Researcher: The target is a bacterial bifunctional deaminase-reductase C-terminal domain-containing protein from Devosia.

Target sequence: MAEVVFFQALSQDGFVTDADGSAAWQGPYFIPELGFHDFIAGVTAVIIAHATYDRIAAGGKWPYGAVAGVVPTDRPLADIGAPVTAVAGDLAAVVAAARDEGNGTVWVQGDTDLAMRLVAAGLVDRLELFVMPLTLGHGTEHIDRHHLPGFALGGSTNFANGVTKVVYVRG

Starting minibinder: SLEEMARLVVKAKEEANRLNDEADAEKKRTGKPADLSEDTKRFIFLAYYLYEYFRVLIEKLRRQ

Predicted structure:
Amino acid sequence: MAEVVFFQALSQDGFVTDADGSAAWQGPYFIPELGFHDFIAGVTAVIIAHATYDRIAAGGKWPYGAVAGVVPTDRPLADIGAPVTAVAGDLAAVVAAARDEGNGTVWVQGDTDLAMRLVAAGLVDRLELFVMPLTLGHGTEHIDRHHLPGFALGGSTNFANGVTKVVYVRG
Amino acid sequence: SLEEMARLVVKAKEEANRLNDEADAEKKRTGKPADLSEDTKRFIFLAYYLYEYFRVLIEKLRRQ
Repeated sequence: MAEVVFFQALSQDGFVTDADGSAAWQGPYFIPELGFHDFIAGVTAVIIAHATYDRIAAGGKWPYGAVAGVVPTDRPLADIGAPVTAVAGDLAAVVAAARDEGNGTVWVQGDTDLAMRLVAAGLVDRLELFVMPLTLGHGTEHIDRHHLPGFALGGSTNFANGVTKVVYVRG
Repeated sequence: SLEEMARLVVKAKEEANRLNDEADAEKKRTGKPADLSEDTKRFIFLAYYLYEYFRVLIEKLRRQ
């Protein structure tokens, strides 16, 4: 069965975006050794919030190539020739549709609110969180990684640039 | 600097758009998908992905 993974970077104090709503602060820490390329190579579907899809569609280009997109929504999606599907109904139906795209990883791209709703619904199999070596102090989009009901620490890896990958698995 | 990174990210997205346009044009000419290398596919993906990380900063810088 395709594994559903939330793959996300955050500050030591759990923020994804800064006070302006920007994730650019993550840029200096995003090095090849974190393994994003290998993770993406195994992805067969992404789950993307409708608002996130709208921003992508406004740019006119689908960034995921042949990887299918599943968007939880009962409204039409702008047509840019991307391999995306609108899925109405509950989040379990969304995940089922994403798993039907192949046997690889289903990547929960976001946004953070959708991802955490999927986590709360028991629909995410693994979180791979990259804790960047700084404290933002405040921001928008927050993940409380110390309160993840149903998950146990599956391991951690330290990188030379100060990033720590923390893996949480259901169990 | 983040401003220098933002400028590079904008240029990378522009190059990714150009590569996709060339691939689409090749598909129309040949009736087959363009034969892009794995490095090219990776570059295109990363360029769009990093642009989303920098989008808010880029918009802020353009208003200045």

Modeller: Every structure and binding outcome here is a computed prediction, not a measurement.

Researcher: Briefly: Leu2Val in the binder, and binding?

Modeller: Impairs it, by prediction. Leu2, at the start of helix 1, rests against target Pro28, and with valine the binder has no reliable placement. The shorter side chain may fail to reach the proline ring. The starting design remains the current lead.

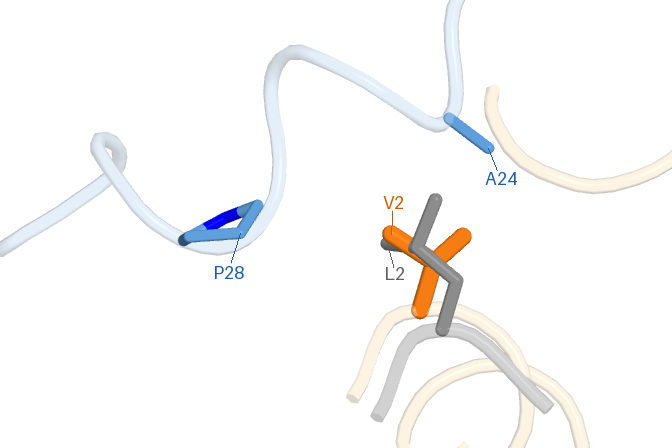
Leu2Val beside target Ala24 and Pro28, with the old side chain gray, the new one orange and target residues blue. Only one of the repeated predictions is pictured each time, with dashes for its possible hydrogen bonds; some don't hold up in repeat predictions, and the text doesn't count them.

Researcher: What does Asp24Ser do to binding?

Modeller: It is predicted to weaken binding, so the swap is dropped. Binder Asp24, in helix 1, forms a salt bridge with target Lys61. Serine is short and neutral, so losing that pairing is a plausible cause, though the variant's position on the target is too uncertain to confirm it.

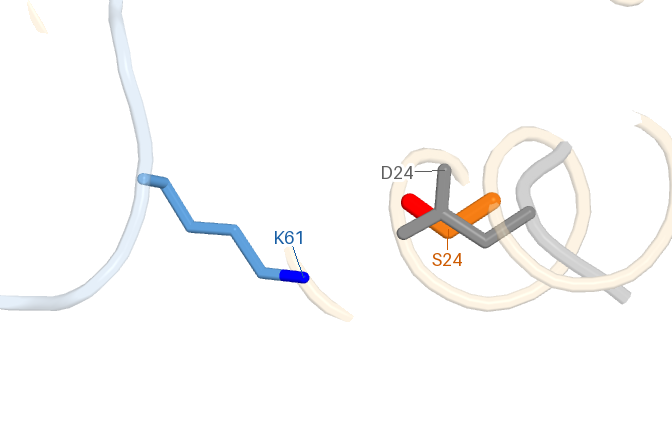
Asp24Ser near target Lys61, with the variant laid onto the earlier design's pose.

Researcher: With Met5Val, would you call the result a stronger or weaker binder?

Modeller: Weaker, as modelled. Met5, in helix 1, lies across target Gly27 and Pro28, while the variant finds no convincing binding arrangement. Valine has less reach and is less comfortable in a helix, and either could matter. Methionine stays.

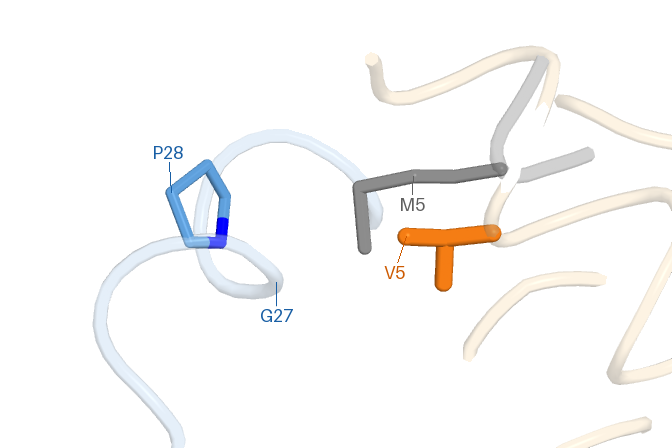
Met5Val beside target Gly27 and Pro28.

Researcher: Should I expect Val56Pro to leave binding intact, or change it?

Modeller: Change it for the worse, the prediction says. Val56, in helix 2, sits against target loop residues Gly21 and Ser22. With proline, the docking becomes uncertain. Proline lacks the backbone hydrogen that a helix uses for bonding and may distort this stretch, so valine is retained.

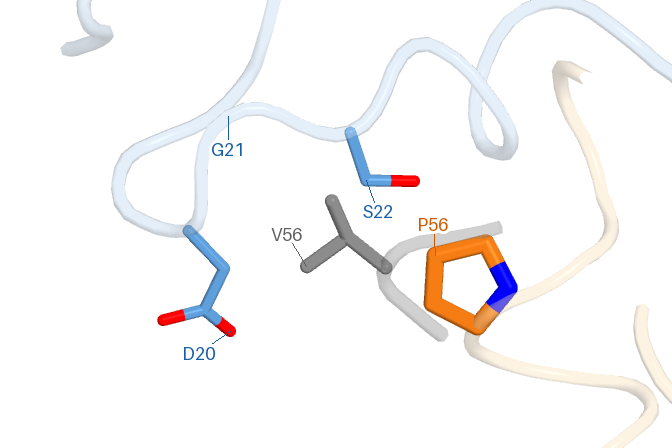
Val56Pro beside target Asp20, Gly21 and Ser22.

Researcher: Categorise Tyr53Met: affinity-enhancing, affinity-reducing or affinity-neutral.

Modeller: Affinity-enhancing, by a large predicted margin. In helix 2, both residues touch target Ala23 and Gln26 and make backbone-to-backbone hydrogen bonds with target Ala23 and Ala24. Methionine also reaches target Phe30. Elsewhere, binder Leu50 now meets that same ring, and binder Arg42 meets target Ile40.

A flexible, nonpolar chain probably fits here better than a rigid phenol, letting the helix settle against the target. This variant becomes the current lead.

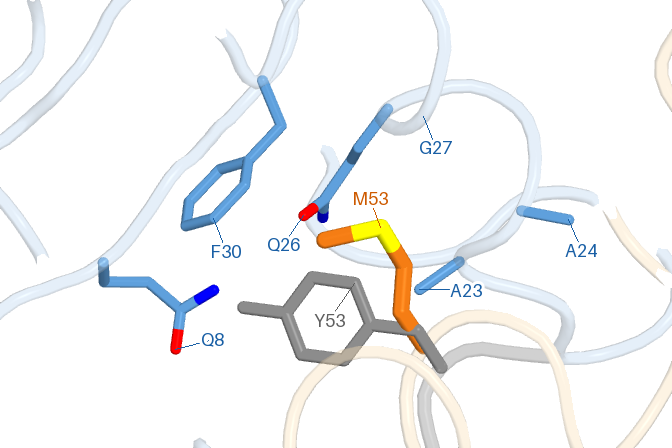
Tyr53Met among target residues including Ala23, Ala24, Gln26 and Phe30.

Researcher: Does Arg55Asp reduce binding to the target?

Modeller: Yes, predicted binding falls sharply, and the swap is rejected. Binder Arg55, in helix 2, lies against the target's own Arg55. Reversing a charge there looks attractive on paper, yet the variant cannot be placed with confidence. Arginines can stack despite their like charges, and the short aspartate may forfeit that contact.

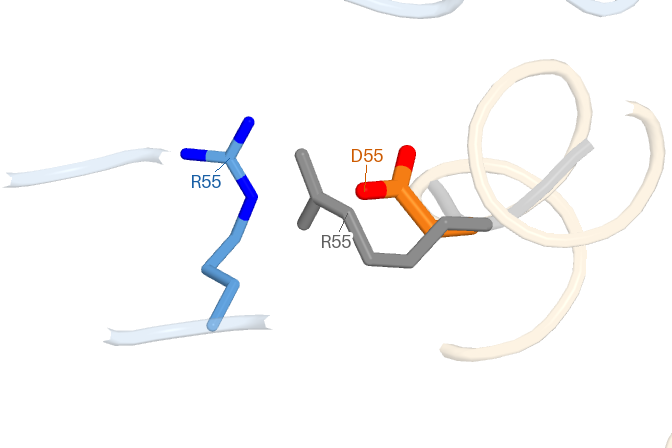
Binder Arg55Asp opposite target Arg55.

Researcher: Briefly: Val56Asn and binding?

Modeller: Impairs it, as computed. Asparagine still touches target Ser22 and trades valine's packing against target Gly21 for hydrogen bonds to the backbone of target Asp20 and Gly21. Those bonds may not repay the cost of stripping water from the amide. A small nonpolar residue with an ordinary backbone seems to suit this spot, and Val56 stays.

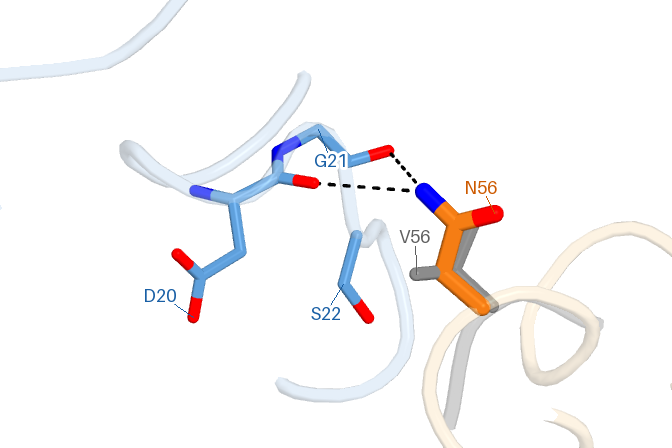
Val56Asn beside target Asp20, Gly21 and Ser22.

Researcher: What does Asp21Lys do to binding?

Modeller: Nothing notable; predicted binding holds steady. Binder Asp21, in helix 1, has a salt bridge with target Lys61, whereas lysine makes no lasting contact. That bridge appears dispensable, perhaps because water competes for both charges. The current lead is unchanged.

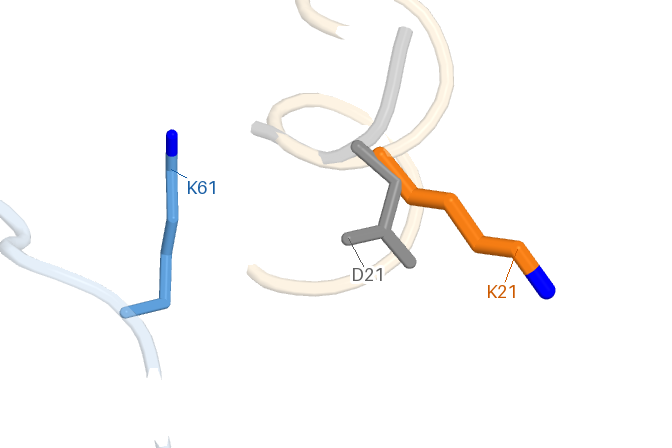
Asp21Lys near target Lys61.

Researcher: Would Phe45Arg make a stronger or weaker binder?

Modeller: Neither; it is predicted to be comparable, and is not kept. In the current lead, Phe45 of helix 2 contacts target Ile40, Tyr64 and Val67. Arginine retains only Ile40, while binder Leu46 picks up target His37. Giving up the ring so cheaply suggests that phenylalanine makes imperfect use of this hydrophobic patch.

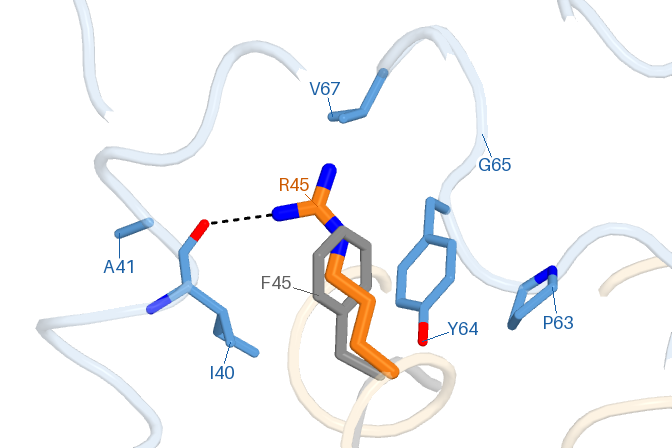
Phe45Arg among target residues including Ile40, Tyr64 and Val67.

Researcher: Should I expect Phe45Ile to leave binding intact, or change it?

Modeller: Expect a change for the better. Isoleucine keeps target Ile40 and Tyr64, lets go of Val67, and engages the target's Phe36 and Trp107. Its compact, branched shape may nest among these aromatic rings better than flat phenylalanine or charged arginine. Phe45Ile joins Tyr53Met in the current lead.

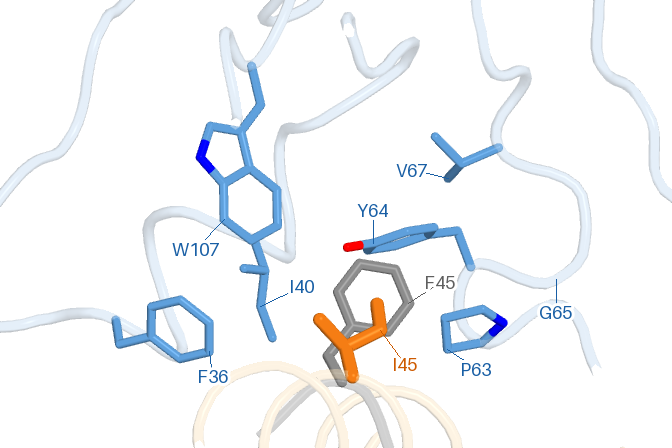
Phe45Ile among target residues including Phe36, Ile40, Tyr64 and Trp107.

Researcher: How would you categorise the effect of Arg42His on affinity?

Modeller: Affinity-neutral, in the prediction. Arg42, in helix 2, leans on target His37 and Ile40. Histidine preserves both contacts, touches target Ala41 and hydrogen-bonds to His37. Binder Asp24 also regains its salt bridge with target Lys61. The added contacts bring no evident benefit, so the swap is left out.

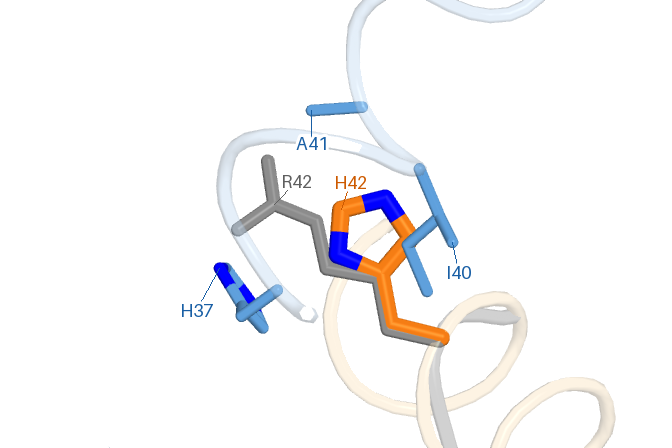
Arg42His beside target His37, Ile40 and Ala41.

Researcher: Does Arg42Glu reduce binding?

Modeller: No, modelled binding holds. Glutamate also rests on target His37 and Ile40, and adds a hydrogen bond to His37. With arginine, histidine and glutamate faring alike, charge seems unimportant at this position. The current lead keeps Arg42.

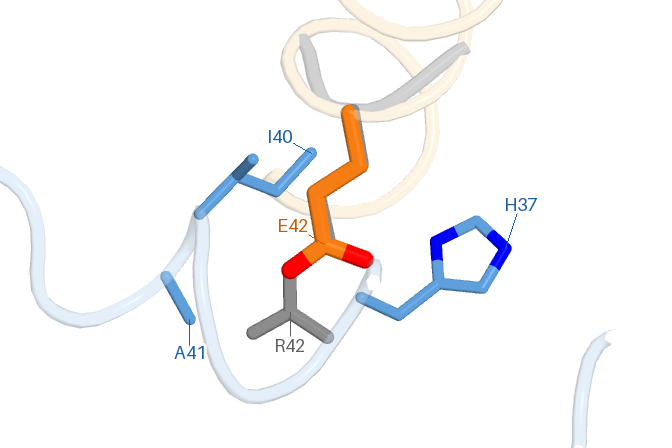
Arg42Glu beside target His37, Ile40 and Ala41.

Researcher: Briefly: Phe54Ile and binding?

Modeller: Impairs it, according to the prediction. Phe54, in helix 2, covers target Ala24 and Gly27, but isoleucine reaches only Ala24. Binder Met5 also loses target Pro28, and binder Ile45 loses target Phe36. A broad ring probably suits the shallow surface that alanine and glycine present, and may brace the wider interface. Phenylalanine stays.

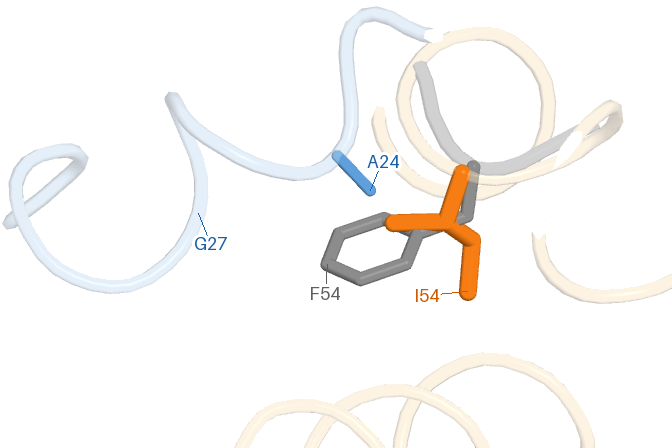
Phe54Ile beside target Ala24 and Gly27.

Researcher: What does Asn20Ile do to binding?

Modeller: It strengthens predicted binding. At this helix 1 position, both asparagine and isoleucine lie against target Lys61, so the contacts alone do not explain the gain. Isoleucine may better match the lysine's hydrocarbon stem, or steady the helix. After this step, the current lead carries Asn20Ile + Phe45Ile + Tyr53Met.

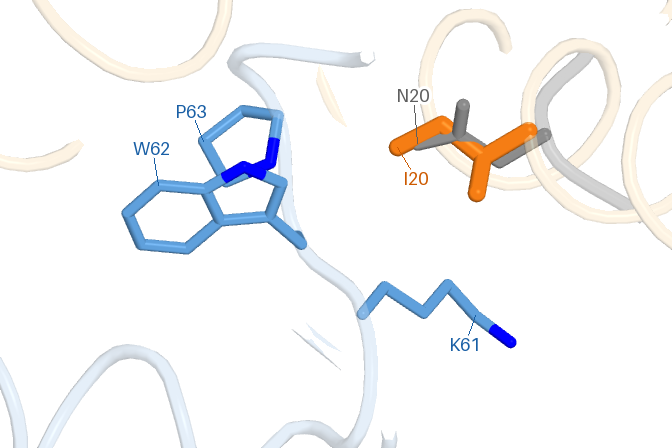
Asn20Ile beside target Lys61, Trp62 and Pro63.

Researcher: With Asn17Asp, is the binder stronger or weaker?

Modeller: Neither; computed binding is much as before. Asn17, in helix 1, touches target Lys61, and the similarly sized aspartate does the same. Its negative charge produces no salt bridge, and the swap is not carried forward.

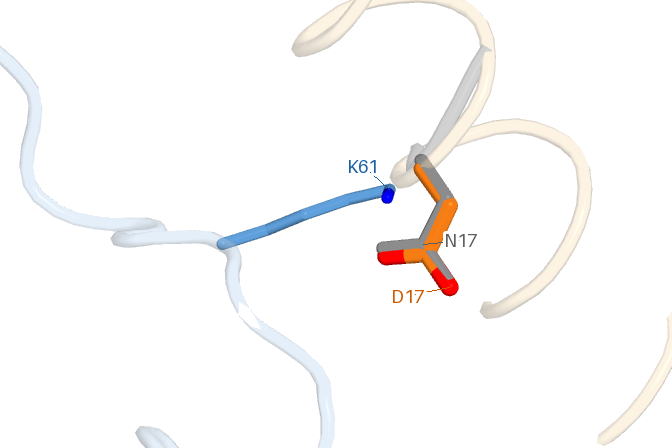
Asn17Asp near target Lys61.

Researcher: Should I expect Asp39Gly to leave binding intact, or change it?

Modeller: Leave it intact, as modelled. Neither residue at this helix 2 position makes a persistent contact with the target. Glycine can loosen a helix, but no cost shows here. The current lead retains Asp39.

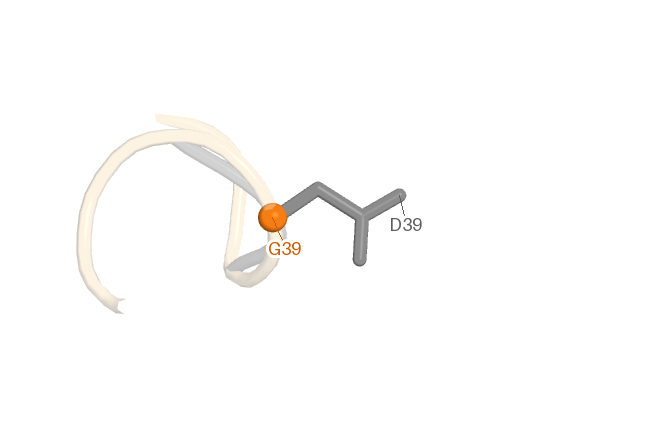
Asp39Gly, with no target residue close enough to be drawn.

Researcher: Categorise Met5Tyr: does it enhance affinity, reduce it, or neither?

Modeller: Neither; it is predicted to be affinity-neutral. Tyrosine covers target Gly27 and Pro28 as methionine does, and adds a hydrogen bond to the Gly27 backbone. Taken with the valine step, this suggests that reaching the surface matters more than bonding to it. Met5 remains.

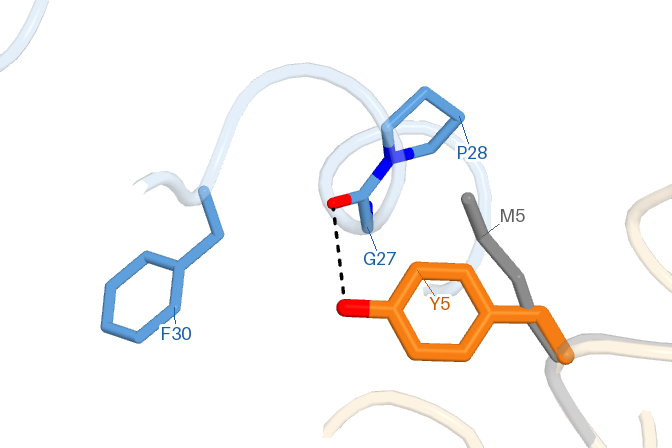
Met5Tyr beside target Gly27, Pro28 and Phe30.

Researcher: Does Glu52Gly reduce binding to the target?

Modeller: No, binding is expected to hold. Glu52, in helix 2, forms a salt bridge with target Arg55, and glycine offers no stable contact in its place. The bridge apparently contributes little overall, but removing it gains nothing, so Glu52 stays.

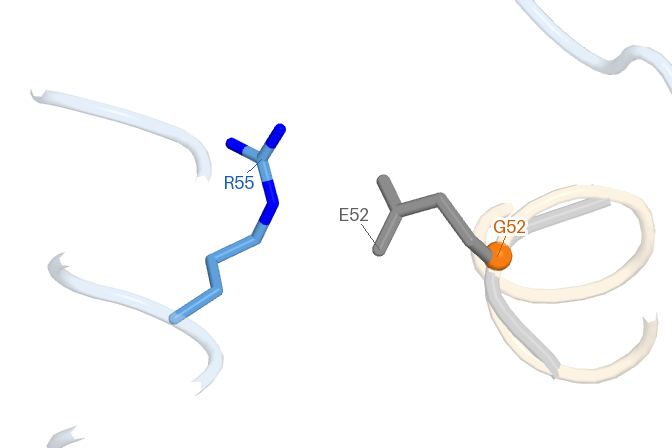
Glu52Gly near target Arg55.

Researcher: Which design comes out best overall?

Modeller: The one with Asn20Ile + Phe45Ile + Tyr53Met. It is predicted to bind far better than the starting design, and its interface is modelled with confidence.

Final sequence: SLEEMARLVVKAKEEANRLIDEADAEKKRTGKPADLSEDTKRFIILAYYLYEMFRVLIEKLRRQ

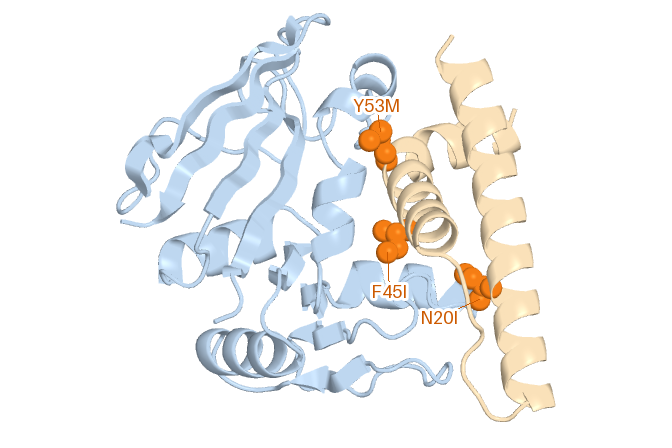
The final complex, with the target pale blue, the binder pale orange and side chains that differ from the start as orange spheres.

Researcher: What does this target want from a binder?

Modeller: The predictions favor well-fitted nonpolar side chains, chiefly along helix 2. Binder position 53 suits a flexible methionine that reaches target Phe30 while its backbone bonds to target Ala24. Position 45 suits a compact isoleucine against target Ile40, Tyr64 and Trp107. Position 54 does better with a ring over target Ala24 and Gly27, and position 56 with valine against target Gly21 and Ser22. Binder Leu46, Tyr49 and Leu50 also meet the target's aromatic residues, though no step tests them.

On helix 1, the predictions favor enough reach at positions 2 and 5 to cover target Pro28, and isoleucine at position 20 beside target Lys61.

Charges need judging individually. The salt bridges from binder Asp21 and Glu52 each appear dispensable, and position 42 accepts either charge. Binder Asp24 and especially Arg55 look worth keeping, although each faces only one alternative.

The predictions argue against shortening binder residues 2 and 5, removing the ring at 54, placing aspartate at 55, or putting proline or asparagine at 56. None of the added side-chain hydrogen bonds improves predicted binding, so shape and nonpolar fit look like the better guides.